# An antibody against YgiN, mutation by mutation

Our target is the quinol monooxygenase YgiN from Sphingobium.

Target sequence: MMLTILVTMTVKAEDADEFEAALNALIPLLRKTEPETLRFDCYRVARQDGVYRLLEAYTSREALDFHINNPATEAQRATFKRLLSGPTEVLTLTPLGGK

The site is a largely helical surface, rich in charged side chains, together with neighboring strands. Our binder is an antibody Fv.

Starting design: VH: EVKLLESGGGLVQPGGSQKLSCAASGFDFSQFWMSWVRQAPGKGLEWIGEIGAGNSLKNYTPSLKDKFIISRDNAKNTLYLQMSKVRSEDTALYYCARNYLMALDYWGQGTTLTVSS VL: DIVMTQAAFSNPVTLGTSASISCRSSKSILENNAYSYFYWYLQKPGQSPQLLIYQDSKRASGVPDRFSSSGSGTDFTLRISRVEAEDVGVYYCAQRIFDTVTFGGGTKLEIK

Numbering is sequential along each chain. Antibody residues carry VH or VL; the rest belong to the target. Nothing here is measured in a lab: every structure and outcome is a computed prediction. We compare each candidate with the current lead, beginning with the starting design.

## The heavy-chain loops and the strand edge

We begin with VH Leu57His, which ranks far worse. In CDR-H2, VH Leu57 rests against Glu74, Ala78 and Lys81, and its backbone hydrogen-bonds to Glu74. The histidine version yields no reliable complex. Perhaps a polar ring fits poorly against the nonpolar parts of these side chains.

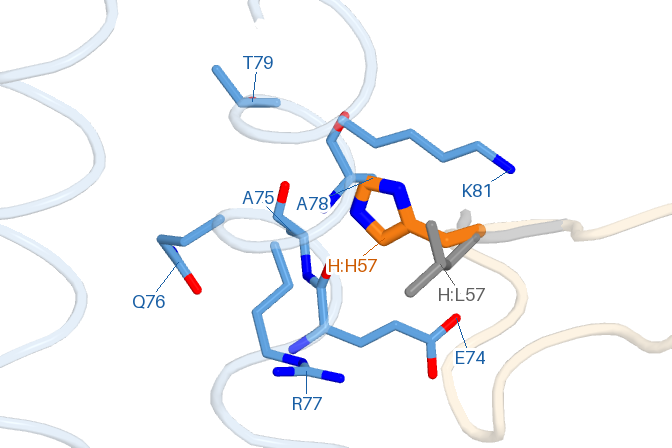
VH Leu57His near Glu74, Ala78 and Lys81, with the old side chain gray, the new one orange and target residues blue. These views use one predicted model apiece and draw its polar contacts as dashes; a bond that most other predictions lack is treated as absent in the text.

Pair VH Ala53Pro with VL Asn32Ser, and we get a large predicted loss. VH Ala53 touches Pro71 and makes a backbone hydrogen bond to Glu74, while VL Asn32 only grazes Val90, Leu91 and Thr92. Proline lacks a backbone NH, which could matter here, but with two mutations and no dependable structure we cannot assign blame.

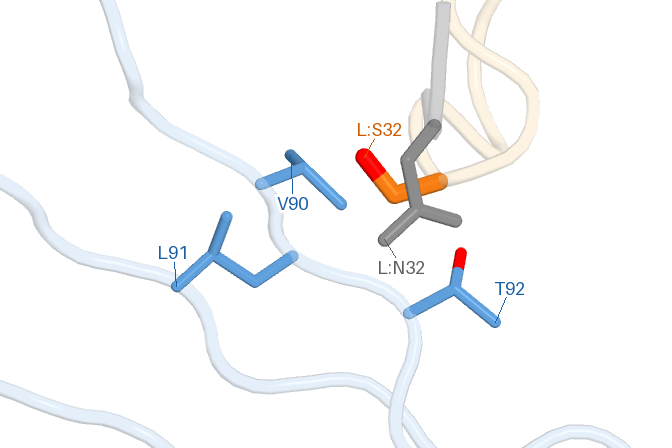
VL Asn32Ser beside Val90, Leu91 and Thr92.

VH Leu101Asp is predicted to be severely damaging. This CDR-H3 leucine leans on Glu62, and with aspartate the antibody finds no convincing placement. A likely reason is the negative charge brought close to Glu62 and Asp65.

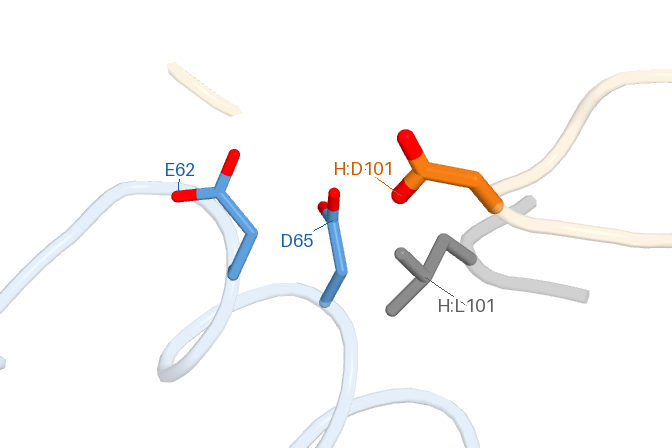
VH Leu101Asp with Glu62 and Asp65.

VH Gly54Thr is predicted to improve binding greatly. Glycine offers Glu74 only a backbone hydrogen bond; threonine keeps it and adds another through its hydroxyl, a natural partner for a carboxylate. VH Asn55, VH Ser56 and VH Leu57 lose their backbone bonds to Glu74, while VL Asn32 gains one to Thr92. The hydroxyl plausibly outweighs those losses. This candidate becomes the current lead.

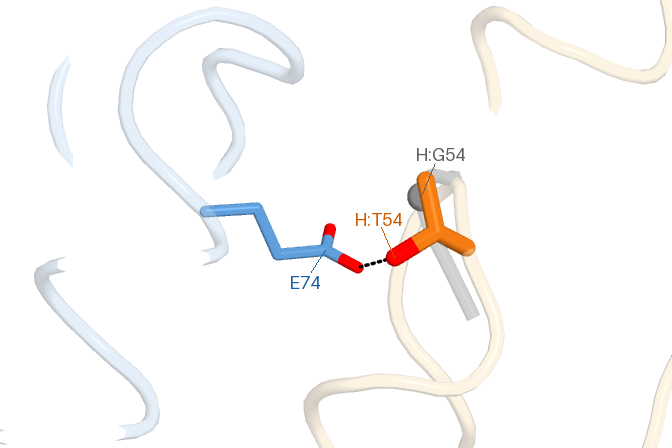
VH Gly54Thr beside Glu74.

## Around Lys81, Arg61 and Glu74

Next, VH Asn59Trp with VL Ser36Trp ranks much worse. In the lead, VH Asn59 hydrogen-bonds to Lys81, and the backbone of VL Ser36, in CDR-L1, bonds to Arg61. Two small polar residues become bulky rings, and no trustworthy complex emerges. This candidate alone cannot tell us which is responsible.

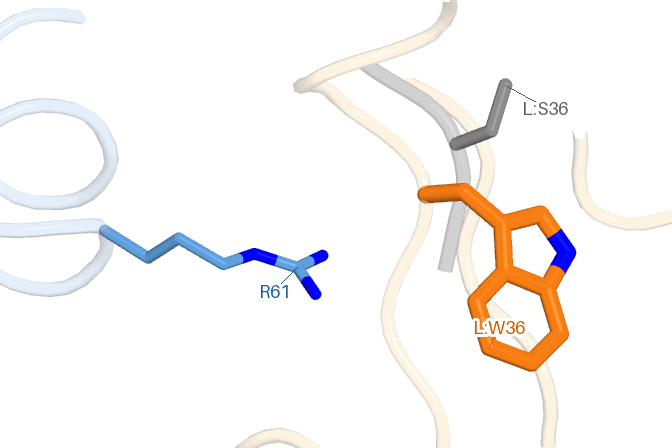
VL Ser36Trp near Arg61.

Combining VH Gln31Glu with VH Thr54Gly is predicted to impair binding sharply. VH position 31 merely brushes Pro71 with either residue. Glycine retains the backbone bond to Glu74 but gives up the hydroxyl's, and the antibody shifts on the target. Undoing the earlier gain probably explains much of this, although the added charge may contribute.

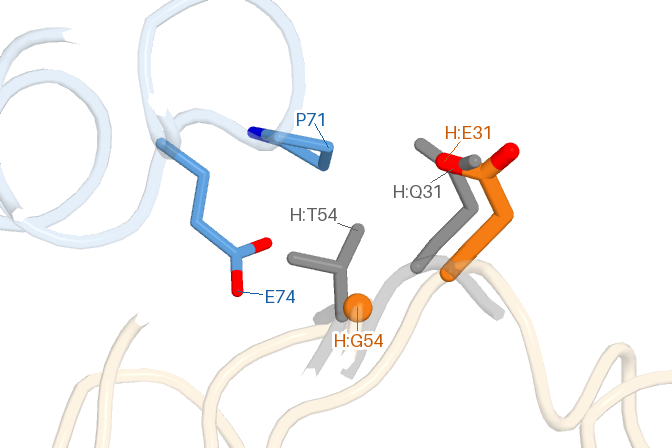
VH Thr54Gly and VH Gln31Glu with Pro71 and Glu74.

VH Met102Ile together with VL Tyr37Asp brings another heavy predicted loss. The methionine lies against Asp65 and Ile68; the tyrosine contacts Arg61 and Asp65 and hydrogen-bonds to the latter. We have no reliable structure afterward. Aspartate could repel Asp65, and branched isoleucine might fit poorly, but we cannot separate these effects.

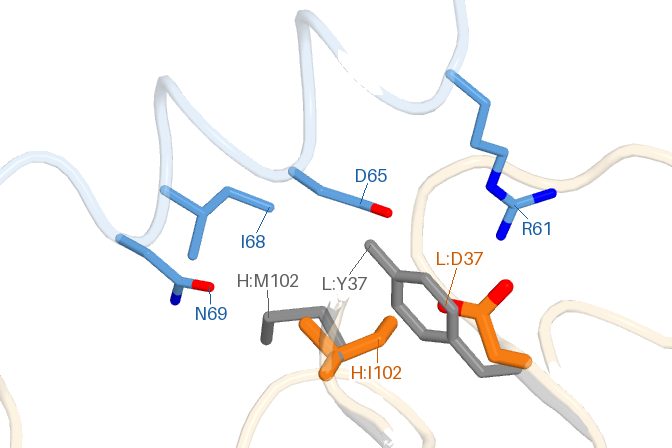
VL Tyr37Asp and VH Met102Ile near Arg61, Asp65, Ile68 and Asn69.

VH Asn59Ser is predicted to be tolerated, with little change in rank. Serine hydrogen-bonds to Lys81 just as asparagine does, so either small polar group seems sufficient. We keep asparagine.

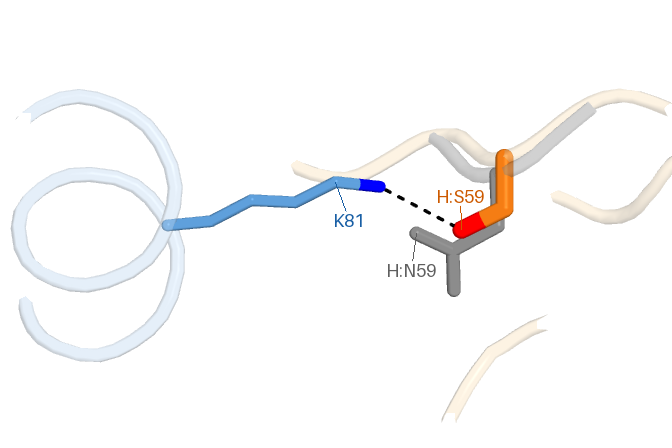
VH Asn59Ser beside Lys81.

With VL Asn33Ser, the ranking again hardly moves. Asparagine skims Arg61, Val90 and Thr92, whereas serine bonds to Thr92 and, through its backbone, to Arg61. VL Asn32 trades its Thr92 bond for one to the Val90 backbone, and VH Ser56 and VH Leu57 regain backbone bonds to Glu74. These extra contacts bring no evident benefit, and the lead stands.

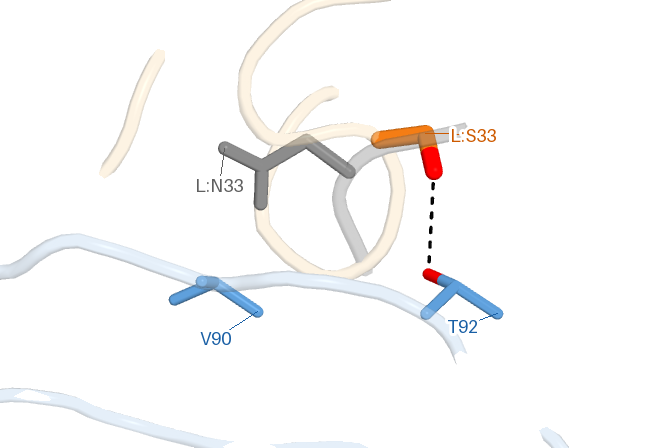
VL Asn33Ser with Val90 and Thr92.

VH Thr54Lys is predicted to bind far more weakly. You might expect lysine to pair with Glu74, yet no credible complex forms. Threonine holds that glutamate through both backbone and hydroxyl, which suggests that a short, well-placed donor matters more here than opposite charge.

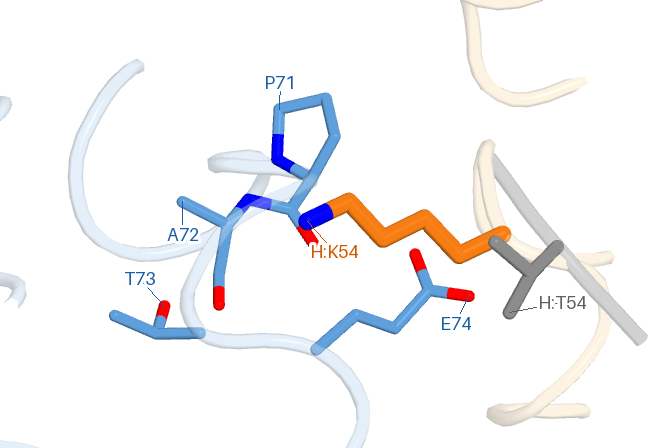
VH Thr54Lys near Pro71, Thr73 and Glu74.

## The central helical face and its flanks

Back in CDR-H3, VH Met102Arg ranks better. Arginine preserves methionine's contacts with Asp65 and Ile68 and adds a hydrogen bond to Asn69. Its long stem apparently does the packing while its tip reaches a polar partner, and positive charge may suit this acidic neighborhood. It joins VH Thr54 in the current lead.

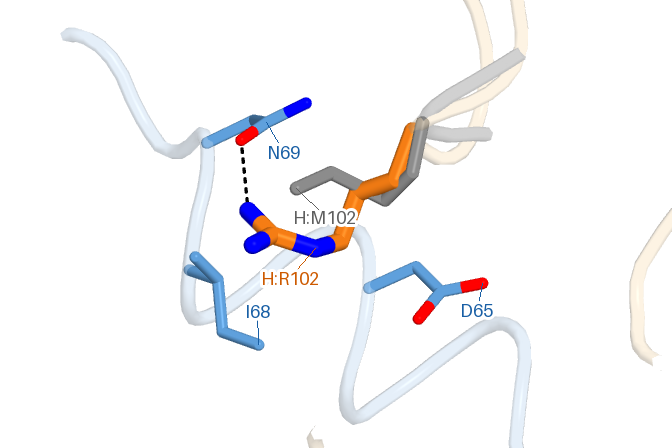
VH Met102Arg with Asp65, Ile68 and Asn69.

VH Arg102Glu plus VL Tyr35Pro is predicted to be very damaging. The arginine's contacts are at stake, as is the tyrosine's packing against Leu64, Ile68 and Val90, and the complex becomes too uncertain to read. Glutamate might repel Asp65, while proline might uncover the hydrophobic patch or distort CDR-L1. Either could suffice.

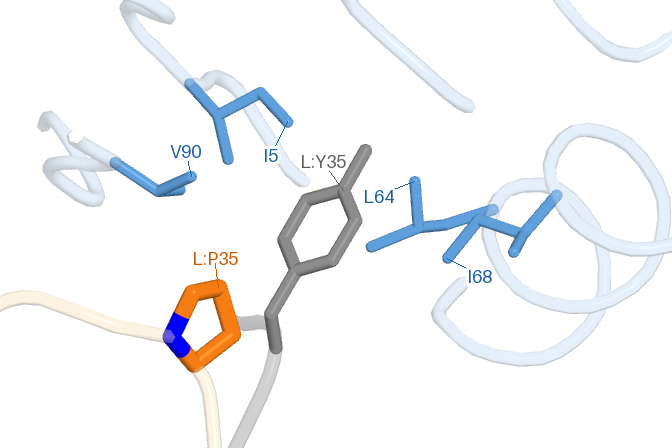
VL Tyr35Pro near Ile5, Leu64, Ile68 and Val90.

VH Asn55Gly with VL Ser36Trp gives a predicted gain. VH Asn55 has no persistent target contact, but glycine bonds to Glu74 through its backbone. So does VH Ser56, and VH Thr54 now nestles against Pro71 and Glu74. Glycine's flexibility may let the loop settle. Meanwhile, VL position 36 goes from a glancing contact with Arg61 to a backbone hydrogen bond. We cannot divide the credit, and both mutations enter the lead. Since VL Trp36 is accommodated here, suspicion for the earlier double-tryptophan loss falls on VH Trp59.

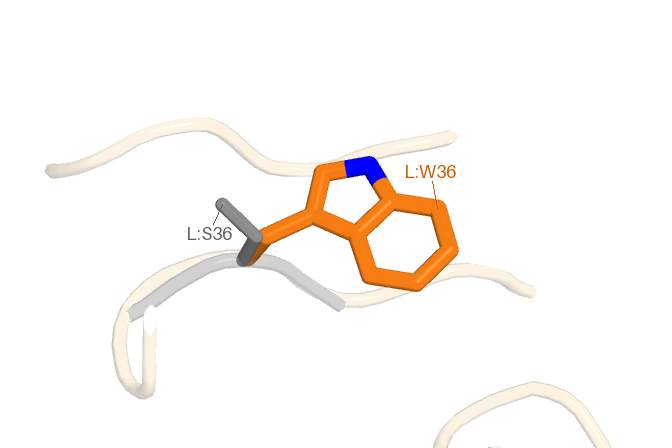
Close-up of VL Ser36Trp.

The candidate carrying VL Tyr37Asp and VL Asp99Pro ranks worse. VL Tyr37 touches and hydrogen-bonds to Asp65; aspartate instead forms a salt bridge with Arg61 but sits near Asp65's like charge. VH Arg102 loses its Asn69 bond and ends up near the positive Arg61. In CDR-L3, proline gives up a faint contact with Lys81. Both candidates containing VL Asp37 lose ground, which implicates it without isolating it.

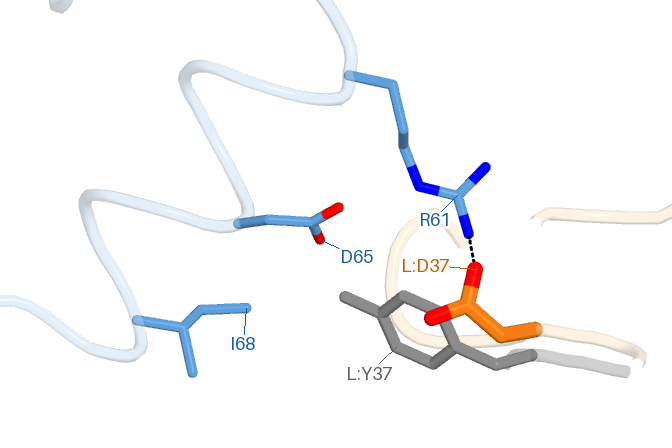
VL Tyr37Asp among Arg61, Asp65 and Ile68.

VH Lys58Phe is predicted to be roughly neutral. Both residues bond to Lys81 through the backbone, which probably explains why such different side chains fare alike. The lead keeps lysine.

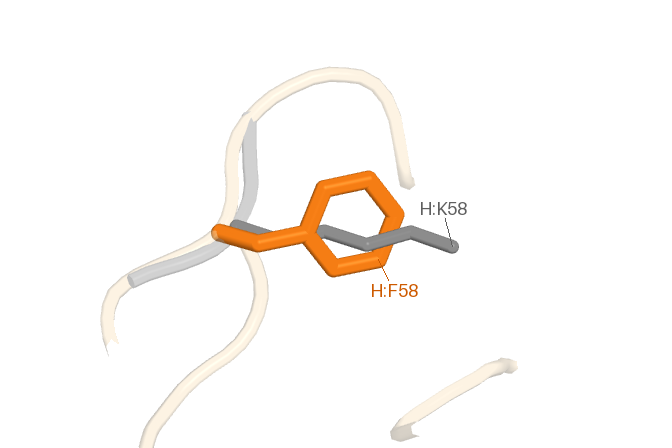
Close-up of VH Lys58Phe.

VH Leu101Tyr with VL Tyr35Arg is predicted to impair binding. The new VH tyrosine touches Asp65 as well as Glu62, and VL Ala34 gains a backbone bond to Thr92. The VL arginine still contacts Ile68 and Val90 but loses Thr88. A charged group may suit this mostly nonpolar patch less than an aromatic ring, though the VH mutation could share the blame.

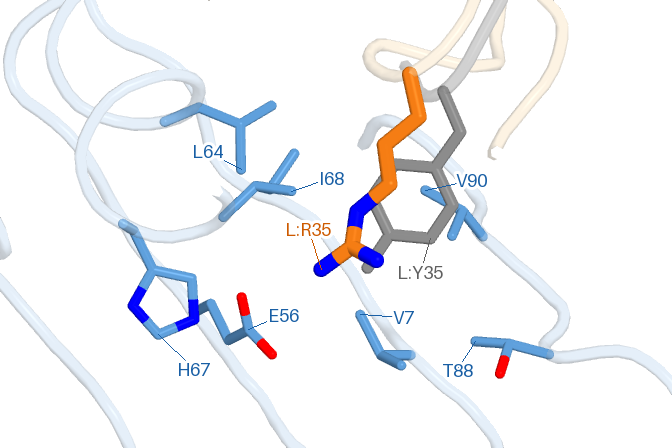
VL Tyr35Arg near Leu64, Ile68, Thr88 and Val90.

## What the YgiN surface asks for

The best design overall carries VH Gly54Thr, VH Asn55Gly, VH Met102Arg and VL Ser36Trp. It ranks far above the start, and its interface is predicted with confidence.

Final design: VH: EVKLLESGGGLVQPGGSQKLSCAASGFDFSQFWMSWVRQAPGKGLEWIGEIGATGSLKNYTPSLKDKFIISRDNAKNTLYLQMSKVRSEDTALYYCARNYLRALDYWGQGTTLTVSS VL: DIVMTQAAFSNPVTLGTSASISCRSSKSILENNAYWYFYWYLQKPGQSPQLLIYQDSKRASGVPDRFSSSGSGTDFTLRISRVEAEDVGVYYCAQRIFDTVTFGGGTKLEIK

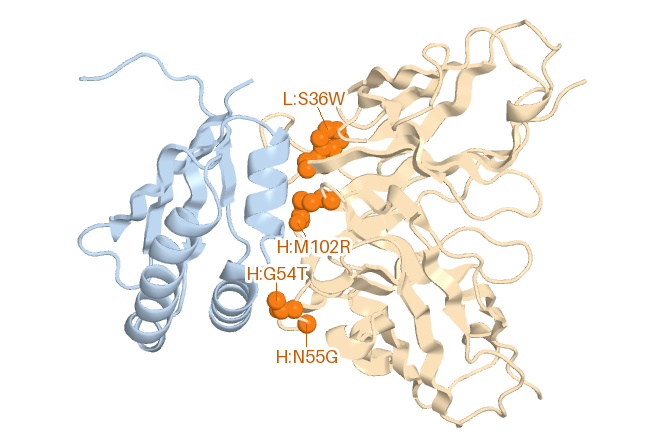
The final complex, with the target pale blue, the antibody pale orange and side chains that differ from the start as orange spheres.

The predictions favor a CDR-H2 that cradles Glu74 with backbone hydrogen bonds from VH positions 53 to 57. They prefer threonine at VH 54 and leucine at VH 57, with glycine at VH 55 supported only alongside VL Trp36. Toward Lys81, a small polar residue serves at VH 59, while VH 58 accepts lysine or phenylalanine.

On the central face, they favor leucine at VH 101 against Glu62 and a long, hydrogen-bonding arginine at VH 102 reaching Asn69. The tyrosines at VL 35 and VL 37 appear worth keeping, one covering Ile68 and Val90, the other bonding to Asp65. Untested contacts also persist: VH Trp33 with Asn69, VL Gln55 with Arg61 and Asp65, and VL Lys58 with Glu62.

The predictions argue against lysine at VH 54, histidine at VH 57 and acidic residues facing Glu62 or Asp65. On the weaker evidence of paired mutations, they also discourage proline at VH 53 or VL 35, arginine at VL 35 and tryptophan at VH 59.